# Side-chain swaps in a minibinder against an HK97 gp10 family phage protein

The target is an HK97 gp10 family phage protein from Actinomycetota, possibly a single domain of it: MDARDDRLEMADALARQRQAESRAASALIQAFVSDAVAAGLAPETLTARTYDGRSRVRTSVTGWYLKRDRSVGVGTDGSFYVLSTPGGLRERLRGAHLSPADPPLELGRGARDGESLPLDEALRKRLAGGDSWG

The starting binder has 73 residues: QDFDRELVRRLTRRQRAVERTFILAARNGAPFRTLASAFRRFARRNFGGRRERRRRMRQFLPLIRAIERARNQ

The site comprises a target helix spanning Q30 to A39, the G40 to P43 loop after it, and a patch around T62, T76 and D77. Binder helix 3 lies against the target helix, while binder helix 2 runs from target G40 across V37 and P43 to the T62/T76 patch.

Nothing here is measured in a lab; both the structures and the effect of each swap are computed predictions. Every round modifies the running best, initially the starting binder.

## Round 1: V18M/A30T/R41Q

V18M/A30T/R41Q is predicted to be strongly deleterious. Beforehand, binder V18 rests on target G40, binder A30 grazes target T76 and D77, and binder R41 forms a salt bridge with target D35. The variant cannot be placed reliably. Lost charge and added bulk are both plausible causes.

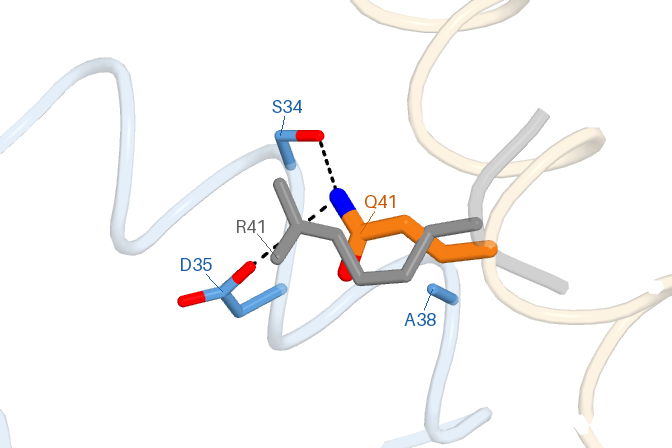
R41Q near target S34, D35 and A38, with the old side chain gray, the new one orange and target residues blue. These views use one predicted model apiece and draw its polar contacts as dashes; the description keeps to bonds found in a majority of the models.

## Round 2: A30V

A30V alone is computed to be highly unfavorable. The alanine, in the loop between binder helices 2 and 3, only brushes target T76 and D77, yet valine leaves no dependable binding mode. A light contact need not mean spare room, and this turn may not accommodate branching.

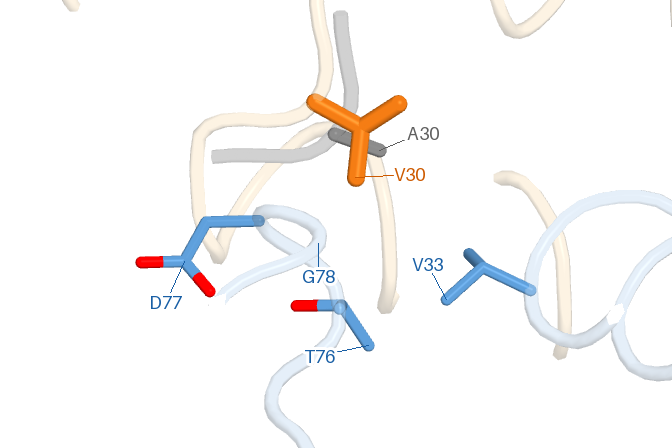
A30V overlaid on the earlier pose, beside target V33, T76, D77 and G78.

## Round 3: A38Y

A38Y is predicted to weaken binding sharply. Binder A38 sits against target S34 and V37, where the two helices meet. With tyrosine the docking becomes uncertain, probably because a ring cannot fit where a methyl group allows close approach.

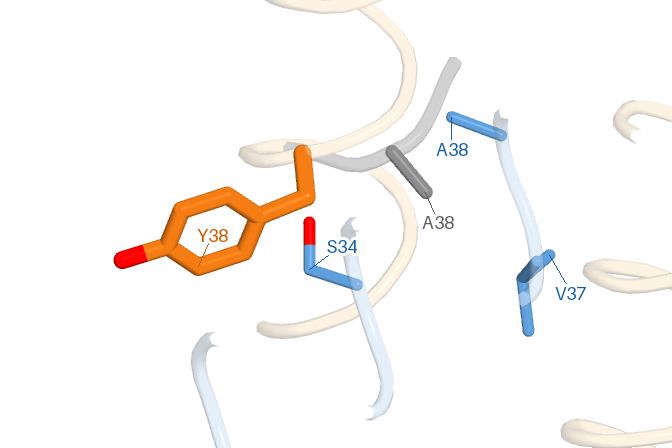
A38Y superimposed on the earlier pose, with target S34, V37 and A38.

## Round 4: A17Y/A25Q/G29L

The combination A17Y/A25Q/G29L is computed to be very unfavorable. Binder A25 originally leans on target T76, while binder A17 skims target G40 and binder G29 skims target T76 and D77. All three grow, and no convincing complex emerges. Crowding or loss of glycine's backbone freedom could be responsible.

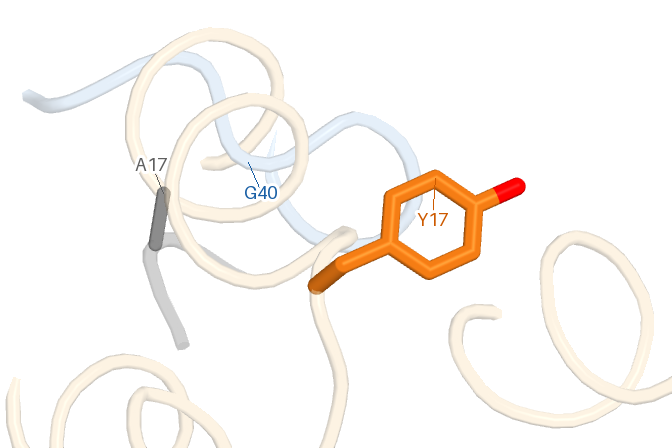
A17Y laid onto the earlier pose, next to target G40.

## Round 5: A38L

For A38L, the predicted effect is severely deleterious. The alanine's fit against target S34 and V37 gives way to an unresolved arrangement. Leucine's hydrophobicity should suit a neighboring valine, so its sharing tyrosine's fate points to a size limit.

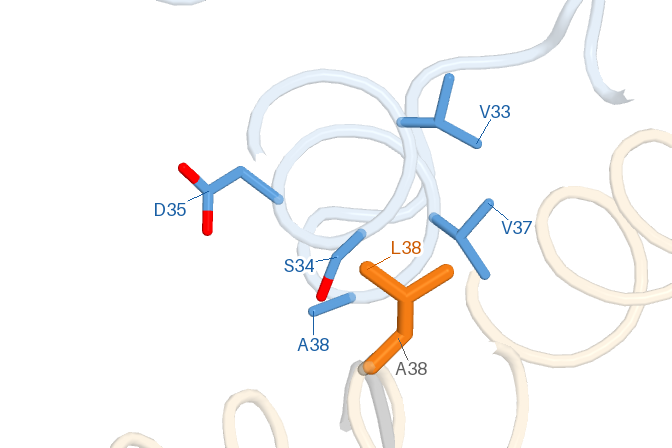
A38L on the earlier pose, facing target V33, S34, D35, V37 and A38.

## Round 6: A17L/F22R/A30Y

A17L/F22R/A30Y is predicted to weaken binding greatly. Binder F22 covers target V37 in the running best, whereas the variant has no trustworthy placement. Arginine would bring charge onto that nonpolar spot, and tyrosine enlarges position 30, where valine is already costly. Leucine near target G40 may also contribute.

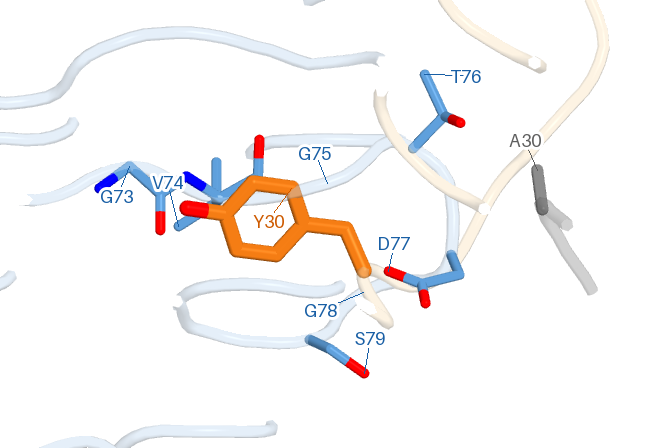
A30Y overlaid on the earlier pose, with target G73 through S79.

## Round 7: F22Y/G29K/F42W

Together, F22Y/G29K/F42W is computed to be strongly unfavorable. Binder F22 and F42 start out against target V37 and A38 respectively, and afterward the interface is undefined. Staying aromatic is no guarantee of fit, since a hydroxyl or larger ring needs space, but the loop lysine could equally be the cause.

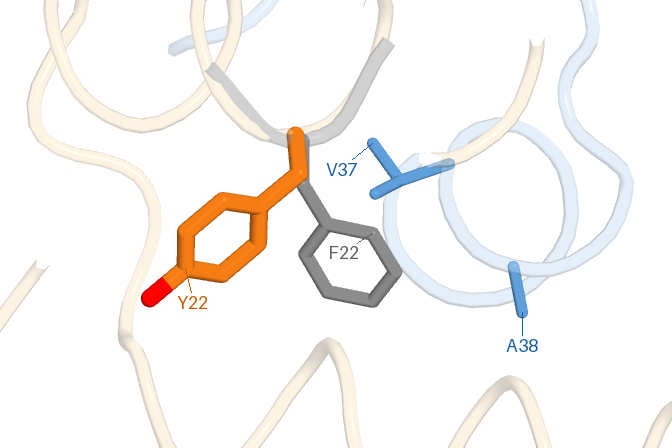
F22Y beside target V37 and A38.

## Round 8: F42Q

The single swap F42Q is predicted to be highly deleterious. Phenylalanine lies over the methyl group of target A38, and the glutamine variant finds no clear docking position. A flexible, polar amide is probably a poor substitute for that broad hydrophobic face.

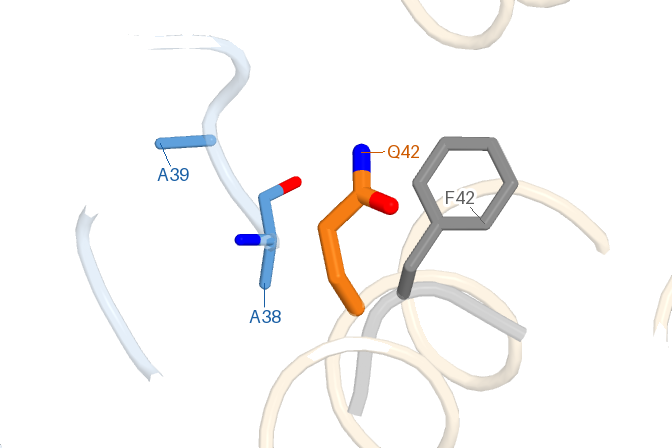
F42Q placed on the earlier pose, near target A38 and A39.

## Round 9: A25L/A30L/T34L

With A25L/A30L/T34L, predicted binding weakens drastically. Both binder alanines lie near target T76, and binder T34 meets target V33 and S34. No credible complex remains with three leucines. Overfilling around target T76 seems likely, though the swaps cannot be separated here.

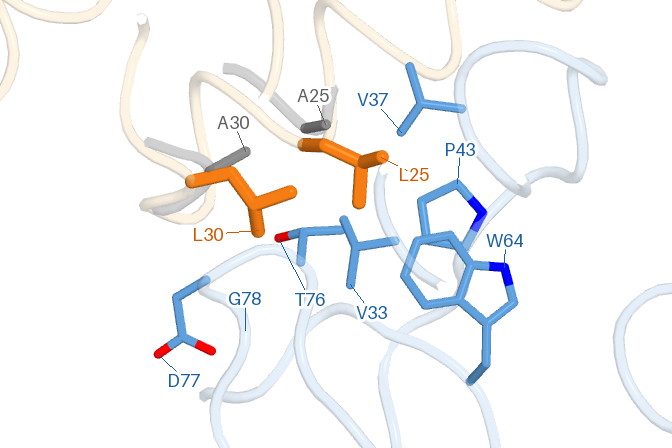
A25L and A30L on the earlier pose, among target V33, V37, P43, W64 and T76 to G78.

## Round 10: R41E

R41E is computed to be very unfavorable. The binder still docks, but the salt bridge to target D35 disappears and the glutamate rests on target A38 instead. Charge reversal presumably replaces attraction with repulsion, which the new packing does not repay.

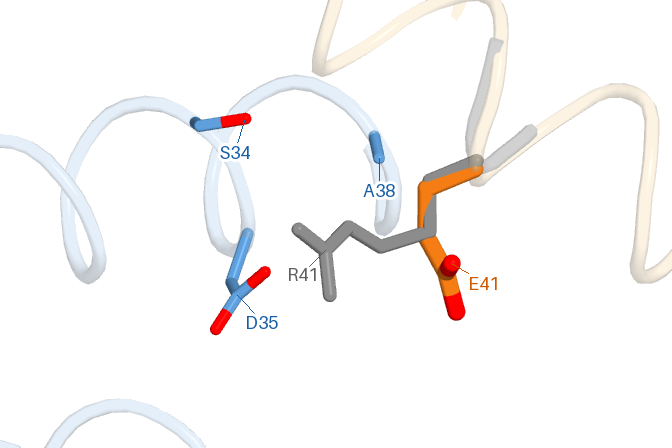
R41E with target S34, D35 and A38.

## Round 11: A25L

On its own, A25L is predicted to be strongly deleterious. Alanine tucks against target T76, while leucine leaves the binder's position in doubt, suggesting another tight space. This swap could suffice to explain round 9, without clearing the other two.

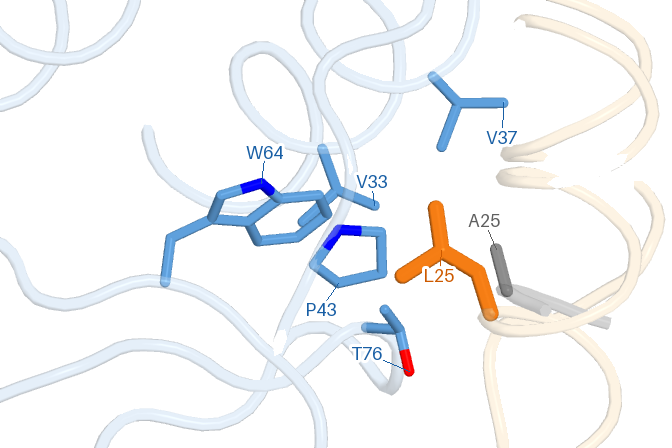
A25L superimposed on the earlier pose, amid target V33, V37, P43, W64 and T76.

## Round 12: V18I/F22Y/S37G

V18I/F22Y/S37G is predicted to weaken binding substantially. The original residues touch target G40, V37 and, faintly, S34 respectively; the variant yields no reliable contacts to compare. F22Y recurs from round 7, which makes it suspect, but glycine can destabilize a helix and isoleucine adds bulk.

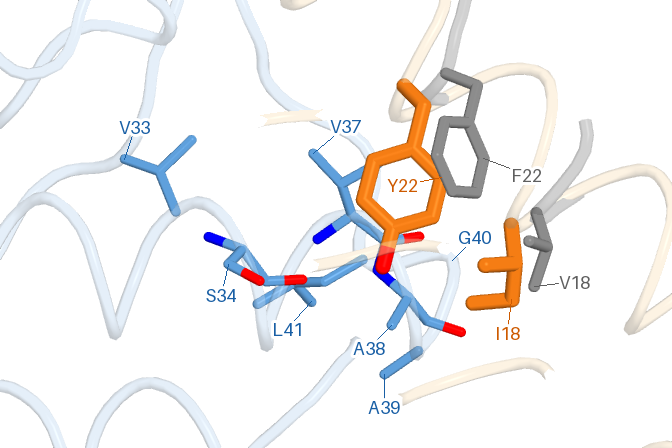
V18I and F22Y on the earlier pose, with target V33, S34 and V37 through L41.

## Round 13: T34I

T34I is predicted to be beneficial and becomes the running best. Threonine contacts target V33 and S34; isoleucine keeps target V33, reaches target Q30 and makes a backbone hydrogen bond with target S34. Elsewhere, binder V18 gains contact with target A39, and binder P31 with target D77. Isoleucine retains threonine's β-branching while adding nonpolar surface, which plausibly improves the fit along the helix.

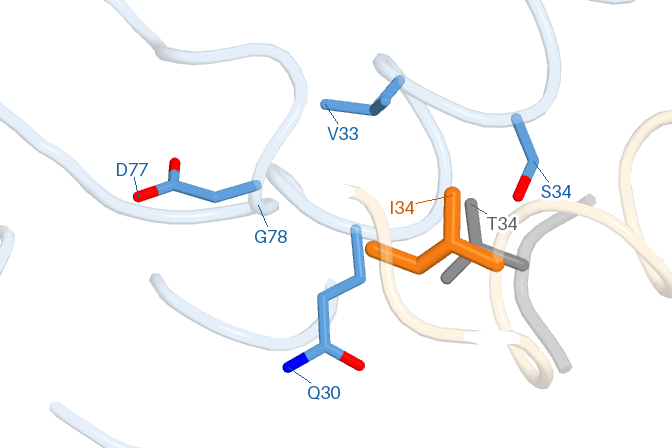
T34I among target Q30, V33, S34, D77 and G78.

## Round 14: P31S

Added to the T34I design, P31S is predicted to be neutral and is not kept. Serine gives up proline's contact with target D77, and binder V18 loses target A38 and A39. These contacts apparently contribute little.

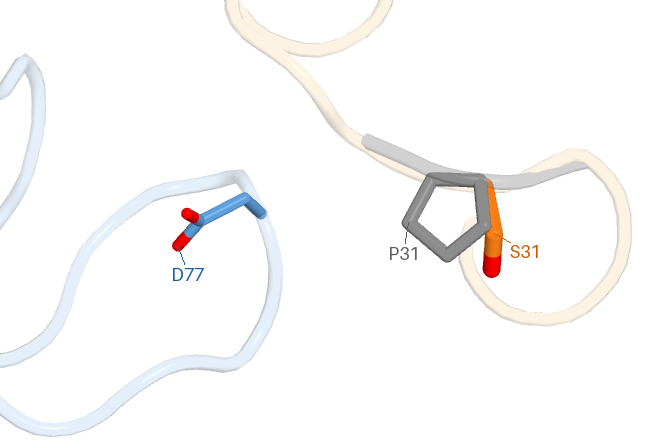
P31S next to target D77.

## Round 15: L24F/N28L/G29H

L24F/N28L/G29H is computed to be highly unfavorable. In the running best, binder L24 lies on target P43, and binder N28 has a hydrogen bond to target T62 and a backbone one with target T76. The variant has no well-defined pose. Leucine lacks side-chain hydrogen bonding, and either new ring could crowd the target loops, so the cause stays open.

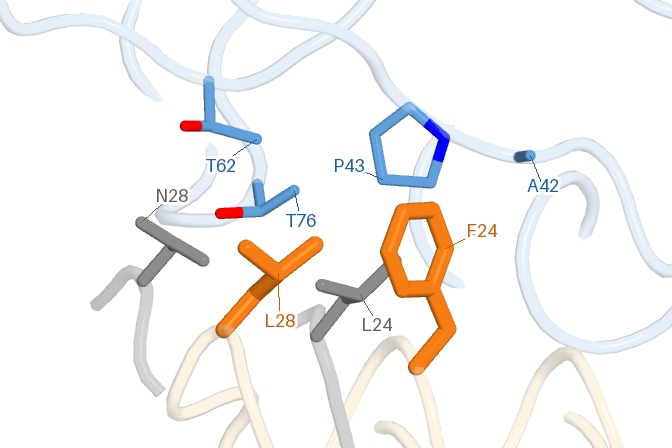
N28L and L24F with target A42, P43, T62 and T76.

## Round 16: S37D

The predicted effect of S37D is neutral, leaving the running best unchanged. Serine hardly reaches target S34, whereas aspartate packs and hydrogen-bonds there; binder V18 meanwhile loses target A39. A hydrogen bond that competes with water often nets little, which may apply here.

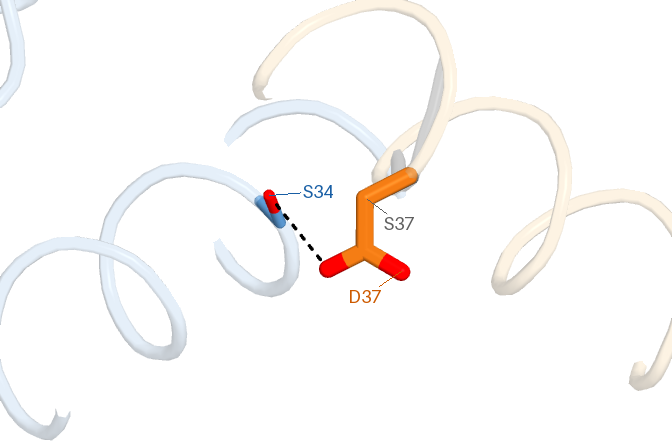
S37D beside target S34.

## Round 17: D2R/T21V/N28T

D2R/T21V/N28T is predicted to strengthen binding, and all three swaps are carried forward. Binder V21 keeps threonine's contacts with target V37 and G40 and adds target L41 and A42, a largely nonpolar stretch that should suit valine. Binder T28 retains the packing on target T62 and the backbone bond with target T76, but its other hydrogen bond moves from target T62 to T76.

Binder position 2 has no persistent target contact before or after, and binder V18 loses target A38 and A39. The two interface swaps are the likelier contributors, but neither is tested alone.

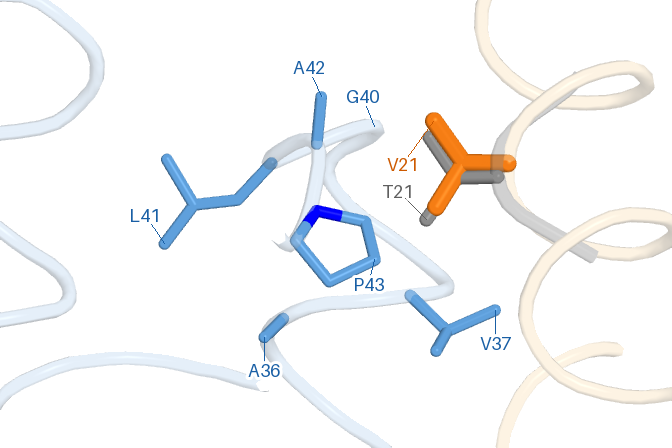
T21V with target A36, V37 and G40 through P43.

## The resulting design: D2R/T21V/N28T/T34I

The overall best comes from round 17 and is computed to be far more favorable than the start, with a confidently predicted interface: QRFDRELVRRLTRRQRAVERVFILAARTGAPFRILASAFRRFARRNFGGRRERRRRMRQFLPLIRAIERARNQ

In this model, binder R33 also hydrogen-bonds to target Q30, and binder R45 joins R41 in pairing with target D35.

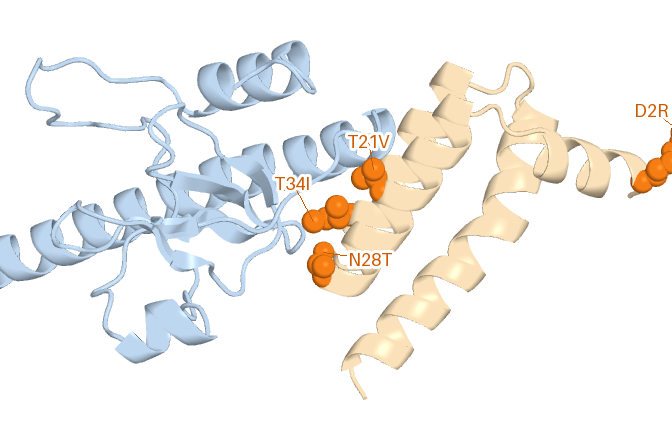
The final complex, with the target pale blue, the binder pale orange and side chains that differ from the start as orange spheres.

## What this target wants

Along the target helix, the predictions favor a branched hydrophobe, isoleucine, at binder position 34 against target Q30 and V33, and positive charge at binder position 41 facing target D35. They also favor keeping binder F42 over target A38 and, less certainly, binder F22 over target V37.

Across the target loops, the favored design puts binder V21 against target G40 to A42, binder V18 and L24 on target G40 and P43 respectively, and a small hydrogen-bonding residue at binder position 28 by target T62 and T76. The evidence for these comes only from combined swaps.

The predictions argue against enlarging binder A25, A30 or A38, making position 41 acidic, or replacing the ring at 42 with a polar amide. Binder positions 31 and 37 each tolerate the swap tried, without gain. Overall, the predictions favor alanine where the chains approach closely, with modest additions of nonpolar surface nearby.